The target is the capsular polysaccharide assembling protein CapF C-terminal domain-containing protein, from Bacteria candidate phyla.

Target sequence: MDGLTFGVVEKPVYVRRDDRGVFEELINTGRWESVIAGRMAEGAVMGHHYHHHTIVFFFLLEGRSRIITVDVDTKARHEYEIRAGQGFVFRPSEARAIIHREDVRFLMLKSHRFDPQAPDLIDYQVS

Starting nanobody, numbered sequentially rather than by an antibody scheme: EVQLVESGGGVVQPGGSLRLSCVASRITVSRTIMAWYRQTPGNQRDWLATILSSGTIYYADSVKGRFTVSRDNAKNTVYLQMNSLRPEDTALYYCRDNGHNYWGQGTLVTVSS

Backbone model:
């Protein structure tokens, strides 16, 4: 993924505002085969897995989330707080928990579509 | 170590039904991606169905509507309910822990009149 930066996405790449409203370009690098929109309640947890090759972009439209990562190769652990207008690009090797601190609305982009014959999703409990 | 034990295979007539079981040890089926496959002699294993830890289930087109996956978390078991069986369903049936690439030893299903 040429030009793709991993970790926290502090703000949209580009914002345009005119009389009709606003356009926000959330990400303009990477190759994406799946786009998911979702909502979850405060206290819900996503993740507890990593991938062999799938890159994931998570972006909050509303709410706040805590993100915990553990790199399965190095065991490095990090925590992040993100809020509406921010996101995170996960390396495949980063097992994660995404803990919603409020009701959230989000987008999630994946570099590879889900293949039920060869799922790229390995369970890993993040604490 | 992880073990997967399939059972419930046997001989049935066309149009019959069988229920296969896959009992797991040293993994928790509700936290693991589990799948069913079958194999006929001289051929590769054919994917039949996958159940995610979430409970979402995917089926191969060849069995959709006839086969149903379920699981019983208390018994740490995944099931394959096979209905409207046909002679071409004759095969050795395997369950698989996809996340850790473990396979059972298989249970034989024979459909013949």
């Amino acid at each position: 993924m040429d030009g793709l930066t991993f970790g926290v996405v502090e703000k949209p790449v580009y914002v345009r505002r005119d009389d009709r409203g606003v356009f926000e370009e959330l990400i303009n690098t990477g190759r994406w085969e799946s786009v998911i929109a979702g909502r979850m309640a405060e206290g819900a947890v996503m993740g507890h897995h990593y991938h062999h090759h799938t890159i994931v972009f998570f972006f909050l439209l509303e709410g706040r989330s805590r993100i915990i990562t553990v790199d399965v190769d190095t065991k490095a652990r990090h925590e992040y707080e993100i809020r509406a207008g921010q996101g995170f690009v996960f390396r495949p090797s980063e097992a994660r928990a995404i803990i919603h601190r409020e009701d959230v609305r989000f987008l999630m982009l994946k570099s590879h579509r889900f293949d039920p014959q060869a799922p790229d999703l390995i369970d890993y409990q993040v604490s | 170590e992880v073990q997967l034990v399939e059972s419930g295979g046997g001989v049935v007539q066309p149009g019959g039904s069988l229920r296969l079981s896959c009992v797991a040890s040293r993994i928790t089926v509700s936290r693991t991606i589990m799948a069913w496959y079958r194999q006929t002699p001289g051929n590769q294993r054919d994917w039949l169905a996958t159940i995610l830890s979430s409970g979402t289930i995917y089926y191969a087109d060849s069995v959709k509507g006839r086969f149903t996956v379920s699981r019983d978390n208390a018994k740490n078991t995944v099931y394959l309910q096979m209905n409207s069986l046909r002679p071409e369903d004759t095969a050795l049936y395997y369950c698989r822990d996809n996340g850790h690439n473990y396979w059972g030893q298989g249970t034989l299903v024979t459909v013949s009149s």

Every structure, gain and loss described here is a computed estimate, not a measurement.

Trial 1 introduces Thr32Asn+Asn98Ala into the nanobody, for a predicted gain. In CDR1, Asn32 only grazes target Asp123, as threonine did. In CDR3, Ala98 still rests against target Pro119 but cannot make asparagine's hydrogen bond to its backbone, and framework Trp47 loses a bond to target Pro116. The benefit may come from neighbours: binder Arg31 now forms a salt bridge with target Asp123 and contacts Gln125, while binder His100 meets target Ile122. This variant becomes the parent sequence.

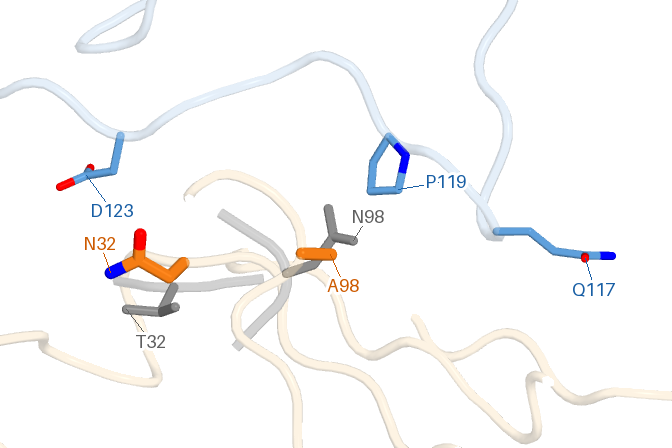
Thr32Asn+Asn98Ala near target Gln117, Pro119 and Asp123, with old side chains in gray, new ones in orange and target residues in blue. These views use one predicted model apiece and draw its polar contacts as dashes; the text follows the consensus of the predictions, so the two can differ.

Trial 2 tests Ile33Trp+Leu52Met, and the predicted effect is strongly negative. In the parent, CDR1 Ile33 lies against target Pro119 and CDR2 Leu52 against target Phe114. Both replacements are hydrophobic too, yet the variant cannot be placed reliably on the target. The parent is kept.

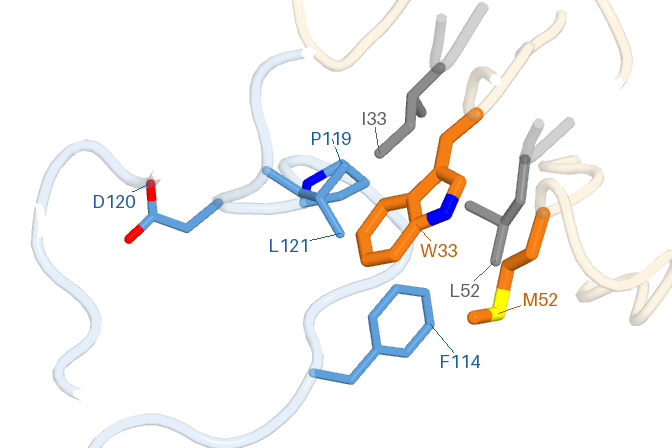
Ile33Trp+Leu52Met beside target Phe114, Pro119 and Leu121.

Trial 3, Ile33Trp+Leu52Met+Ser54Arg, gives a large predicted loss. Ser54 in CDR2 has no lasting contact with the target, and a long, positive side chain there does not rescue the other two substitutions. The binding mode remains uncertain, and the variant is dropped.

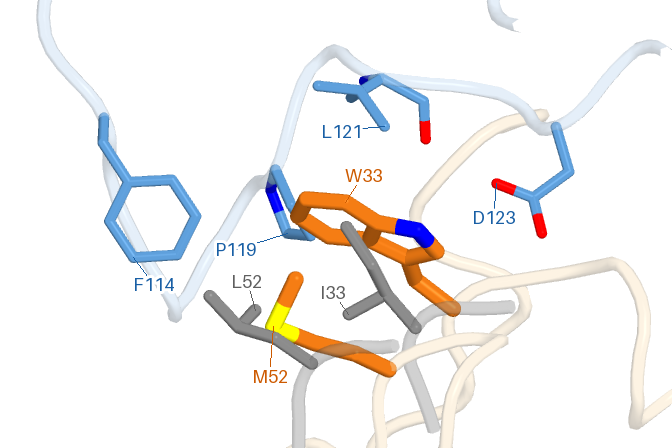
Ile33Trp+Leu52Met with target Phe114, Pro119, Leu121 and Asp123.

In trial 4, Arg31Leu+Leu52Trp is expected to hurt badly. Leucine cannot reproduce Arg31's salt bridge with target Asp123, and tryptophan adds considerable bulk beside target Phe114. Either could be responsible, and no dependable complex emerges to distinguish them. The parent stands.

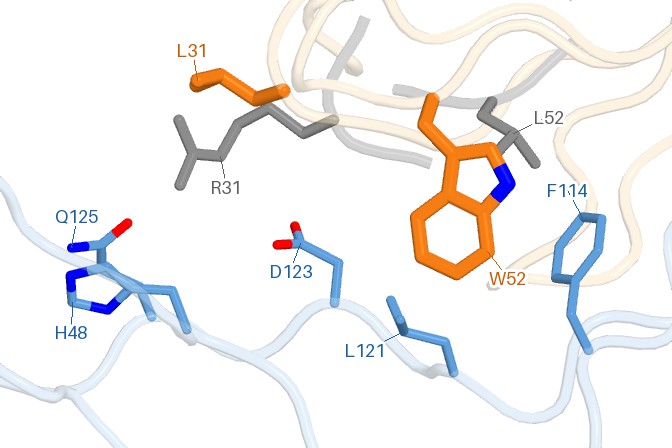
Arg31Leu+Leu52Trp near target Phe114, Asp123 and Gln125.

For trial 5, Ile33Trp+Thr56Asp+Asn101Lys, the predicted effect is negative. Trp33 reaches target Phe114 and Leu121 as well as Pro119, while positions 56 in CDR2 and 101 in CDR3 have no stable target contact before or after. Binder Trp47 recovers its bond to target Pro116, but binder His100 leaves target Ile122. Wider contact at one position does not guarantee a better design, and this one is set aside.

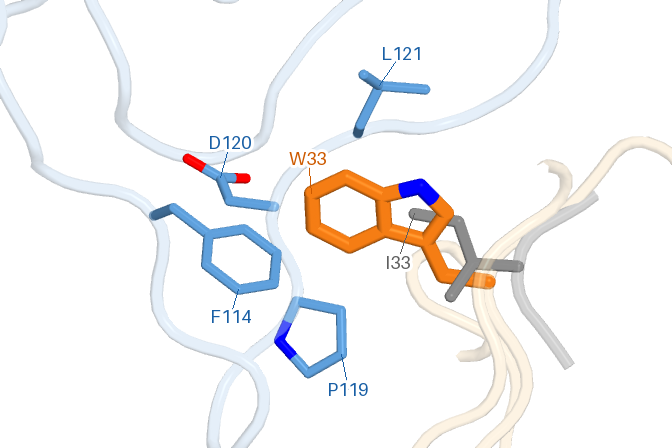
Ile33Trp among target Phe114, Pro119 and Leu121.

Trial 6 makes Ile33Trp alone, with a large predicted loss. Isoleucine's contact with target Pro119 gives way to an unresolved binding mode. Tryptophan is thus enough to cause trouble in this parent, perhaps because its broad ring fits the existing arrangement poorly. Ile33 stays.

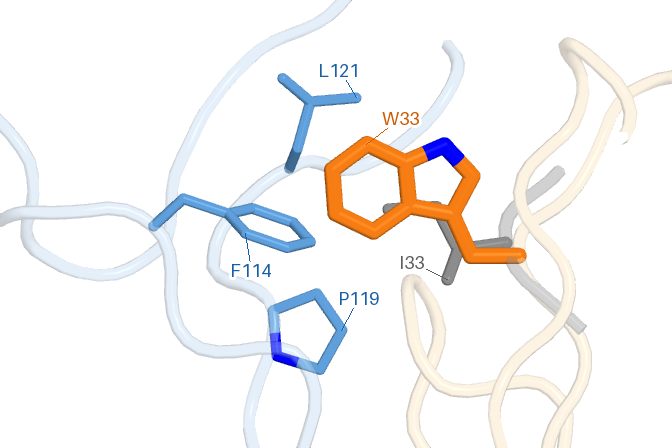
Ile33Trp next to target Phe114, Pro119 and Leu121.

Trial 7 pairs Asn32Tyr+Tyr58Met and is expected to hurt considerably. Asn32 only brushes target Asp123, whereas CDR2 Tyr58 lies against target Phe114 and Pro116, ring-shaped partners that suit an aromatic side chain. The variant has no trustworthy placement, so lost ring packing and added bulk at position 32 both remain possible causes. Neither substitution is kept.

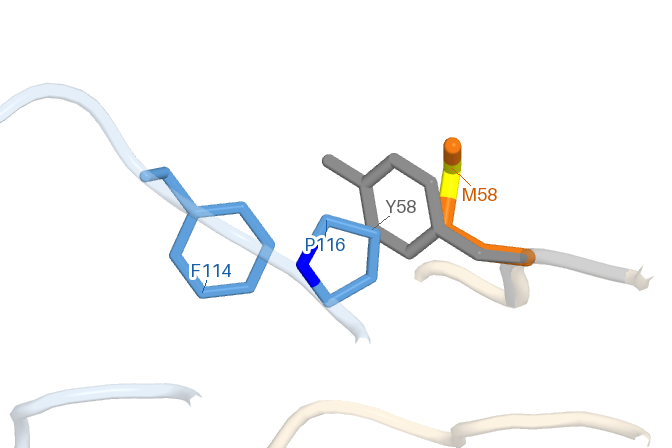
Tyr58Met by target Phe114 and Pro116, with the variant overlaid on the parent's pose.

Tyr58Met+Gly99Thr, in trial 8, brings a large predicted loss. The Tyr58 ring is removed again, and a branched residue replaces CDR3 Gly99, which lightly touches target His52, Leu121 and Ile122. With no credible complex to inspect, the shared removal of tyrosine is suggestive but not decisive. The parent is unchanged.

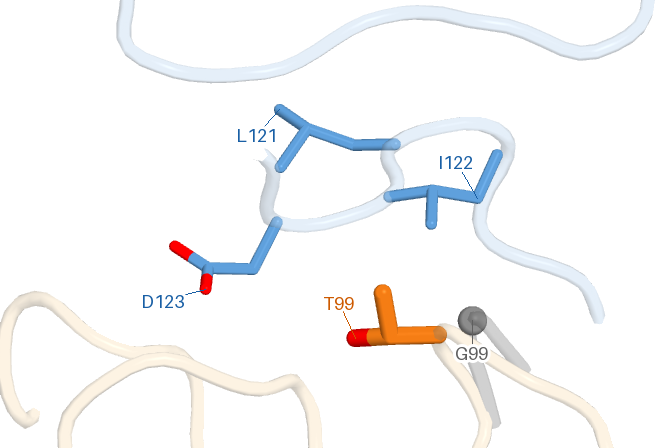
Gly99Thr near target Leu121, Ile122 and Asp123, with the variant overlaid on the parent's pose.

Trial 9 combines Ile33Trp+Leu52Met+Gly99Arg, and the predicted effect is positive. The nanobody shifts on the target. Trp33 now lies against target Ala118 and Pro119 and hydrogen-bonds to the backbone of Pro119 and Leu121, while flexible Met52 spans target Phe114 and Pro119. The backbones of binder Ala98 and Arg99 bond to target His52, and binder Asn32 bonds to the backbone of target Asp123. Binder Thr50 moves its packing from target Pro116 to Pro119, and binder Arg31 gives up its salt bridge and its contact with target Gln125.

Only Gly99Arg separates this variant from trial 2, so it makes the difference in this combination, possibly by favoring an arrangement that accommodates tryptophan. All three substitutions enter the parent sequence.

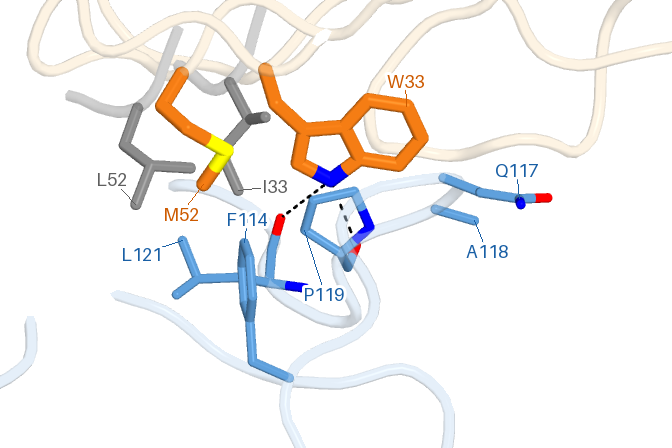
Ile33Trp+Leu52Met with target Phe114, Ala118, Pro119 and Leu121.

Trial 10 tries Trp33Thr+Ser53Val, for a large predicted loss. Threonine is probably too small to replace Trp33's packing and hydrogen bonding along target Ala118, Pro119 and Leu121. CDR2 Ser53 has no persistent target contact, though valine could disturb its loop. The variant finds no convincing position and is discarded.

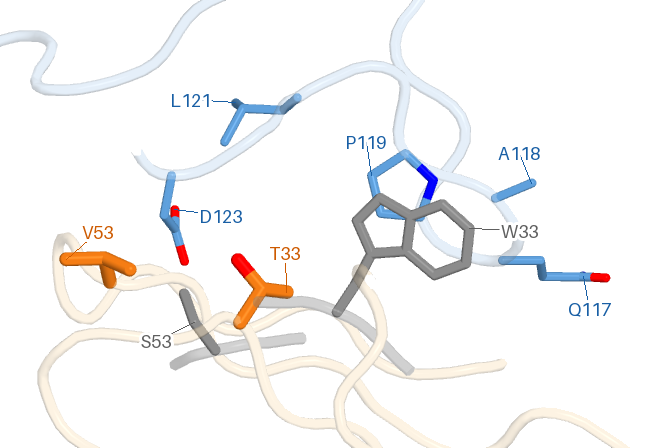
Trp33Thr+Ser53Val near target Ala118, Pro119 and Leu121.

In trial 11, the predicted effect of Thr50Asn+Met52Gly+Arg99Phe is strongly negative. In the parent, CDR2 Thr50 bonds to the backbone of target Pro116 and touches Pro119, Met52 covers target Phe114 and Pro119, and Arg99's backbone bonds to target His52. Glycine removes Met52's packing surface altogether, but with three changes and no reliable structure, the cause cannot be assigned. The parent remains.

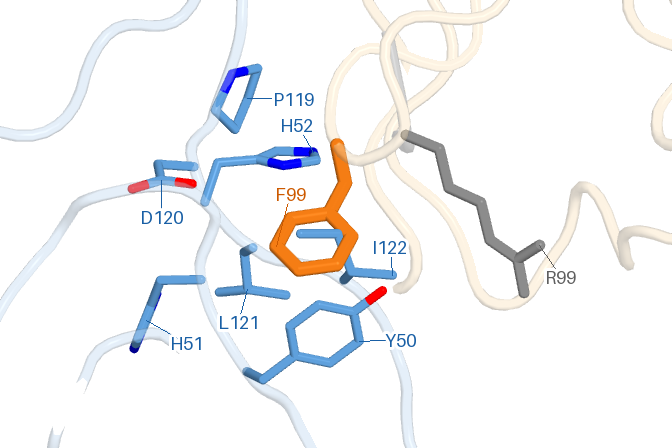
Arg99Phe near target His52, Pro119, Leu121 and Ile122, with the variant overlaid on the parent's pose.

Trial 12 applies Thr56Asp+Asn101Lys, which is expected to help. Neither position holds a steady target contact before or after. Binder Ala98 and Arg99 even lose their bonds to target His52, and binder His100 stops packing against it, so the contacts do not explain the result. Both substitutions are carried forward.

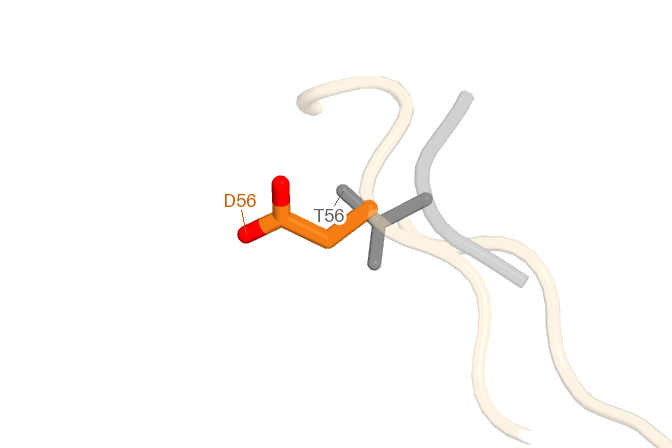
Thr56Asp, with no target residue close enough to be drawn.

Trial 13 makes Ala98Pro and yields a predicted gain. Proline keeps alanine's contact with target Ile122, and the backbone at this position again bonds to target His52. The ring restricts backbone motion and may hold CDR3 in a shape suited to both contacts. Pro98 joins the parent sequence.

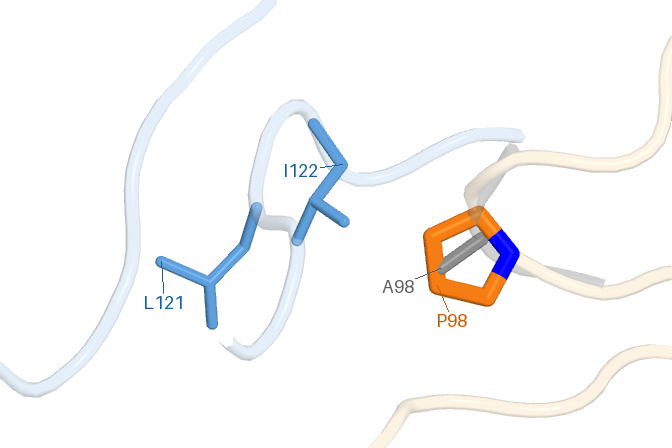
Ala98Pro beside target Leu121 and Ile122.

Trial 14, Arg31His+Thr50Asn, is expected to hurt severely. In this parent, Arg31 again has its salt bridge with target Asp123, which the shorter, mostly neutral histidine is unlikely to sustain. Asparagine can donate a hydrogen bond but may not match Thr50's fit against target Pro116 and Pro119. The placement is too uncertain to separate these effects, and both are rejected.

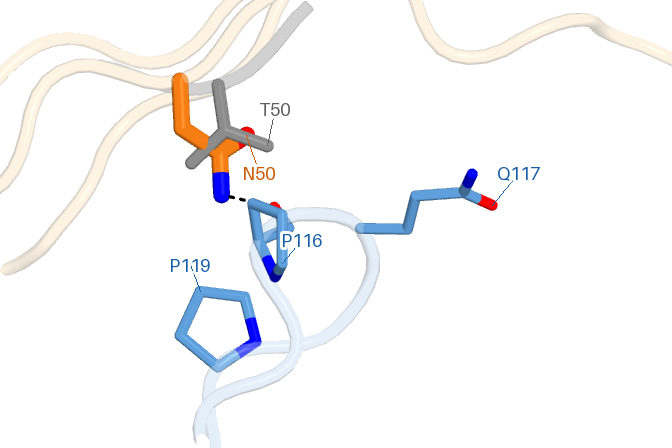
Thr50Asn near target Pro116, Gln117 and Pro119.

Thr50Asp+Pro98Phe produces a large predicted loss in trial 15. Charged aspartate cannot donate Thr50's hydrogen bond to the backbone of target Pro116. Phenylalanine removes proline's restraint and adds bulk near target Ile122. These are plausible causes only, since no dependable complex is obtained. The parent is retained.

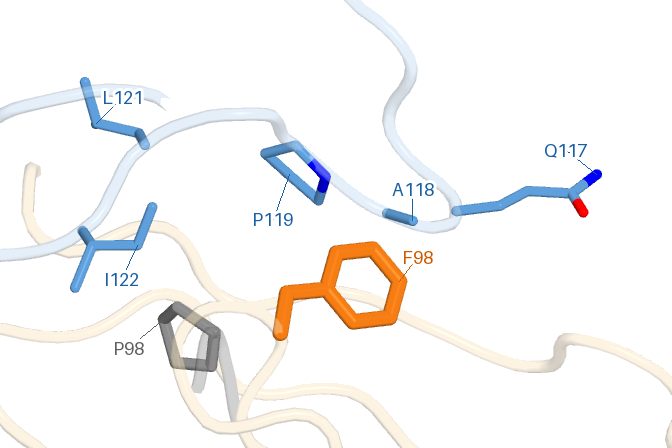
Pro98Phe near target Pro119, Leu121 and Ile122, with the variant overlaid on the parent's pose.

Trial 16 tests Arg31Gln+Asn32Ser+Tyr58Val, and the predicted effect is strongly negative. Glutamine lacks the charge that pairs with target Asp123, serine may fall short of that residue's backbone, and valine offers no ring to target Phe114 and Pro116. The binding mode is unresolved, leaving each contribution unknown, and the variant is not kept.

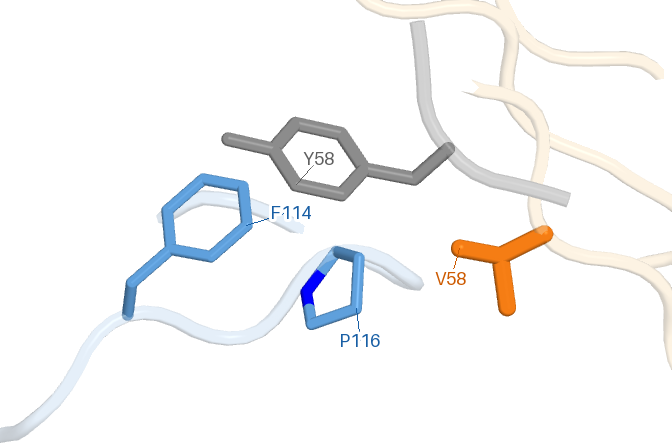
Tyr58Val beside target Phe114 and Pro116.

The best design is the one from trial 13, carrying Thr32Asn+Ile33Trp+Leu52Met+Thr56Asp+Asn98Pro+Gly99Arg+Asn101Lys. It shows a large predicted gain over the starting nanobody, and its interface is modelled with confidence.

Final sequence: EVQLVESGGGVVQPGGSLRLSCVASRITVSRNWMAWYRQTPGNQRDWLATIMSSGDIYYADSVKGRFTVSRDNAKNTVYLQMNSLRPEDTALYYCRDPRHKYWGQGTLVTVSS

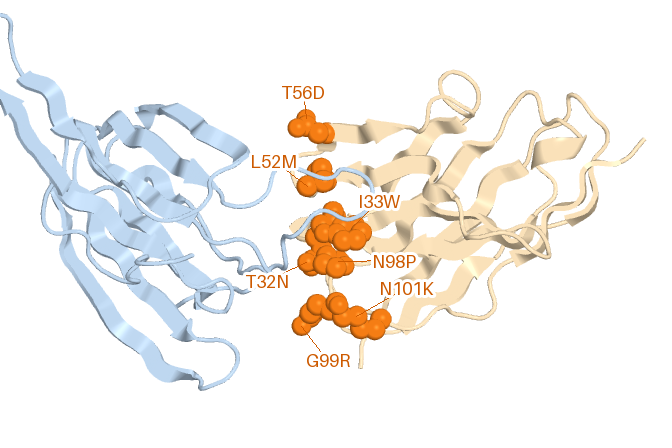
The whole final complex, with the target in pale blue, the nanobody in pale orange and side chains that differ from the start as orange spheres.

The predictions favor a binder that follows the target's loop from Phe114 to Asp123, covering its nonpolar side chains while hydrogen-bonding to its backbone. On the binder, aromatic Tyr58 and flexible, hydrophobic Met52 cover target Phe114, with Tyr58 also reaching Pro116 and Met52 reaching Pro119. Framework Trp47 rests on target Pro116 and Gln117. The hydroxyl-bearing binder residues Thr50 and Tyr37 bond to the backbone of target Pro116 and Gln117, respectively.

Further along, the predictions favor a large ring that can also hydrogen-bond at binder position 33, against target Ala118, Pro119 and Leu121, though Trp33 is favorable only in designs that also carry Met52 and Arg99. Target Asp123 is served by a positive side chain at binder position 31 and an amide at 32. Compact, rigid proline at binder position 98 suits target Ile122 and His52. Binder Asp56 and Lys101 are favored as a pair in this setting, for reasons the contacts do not reveal.

The predictions argue against introducing Trp33 alone, or shrinking it once the interface has formed around it. They also disfavor removing Arg31's charge or Tyr58's ring, replacing Thr50 with asparagine or aspartate, putting glycine or tryptophan at 52, and putting phenylalanine at 98. Apart from Trp33 alone, these warnings come from combined substitutions, so each is less certain individually.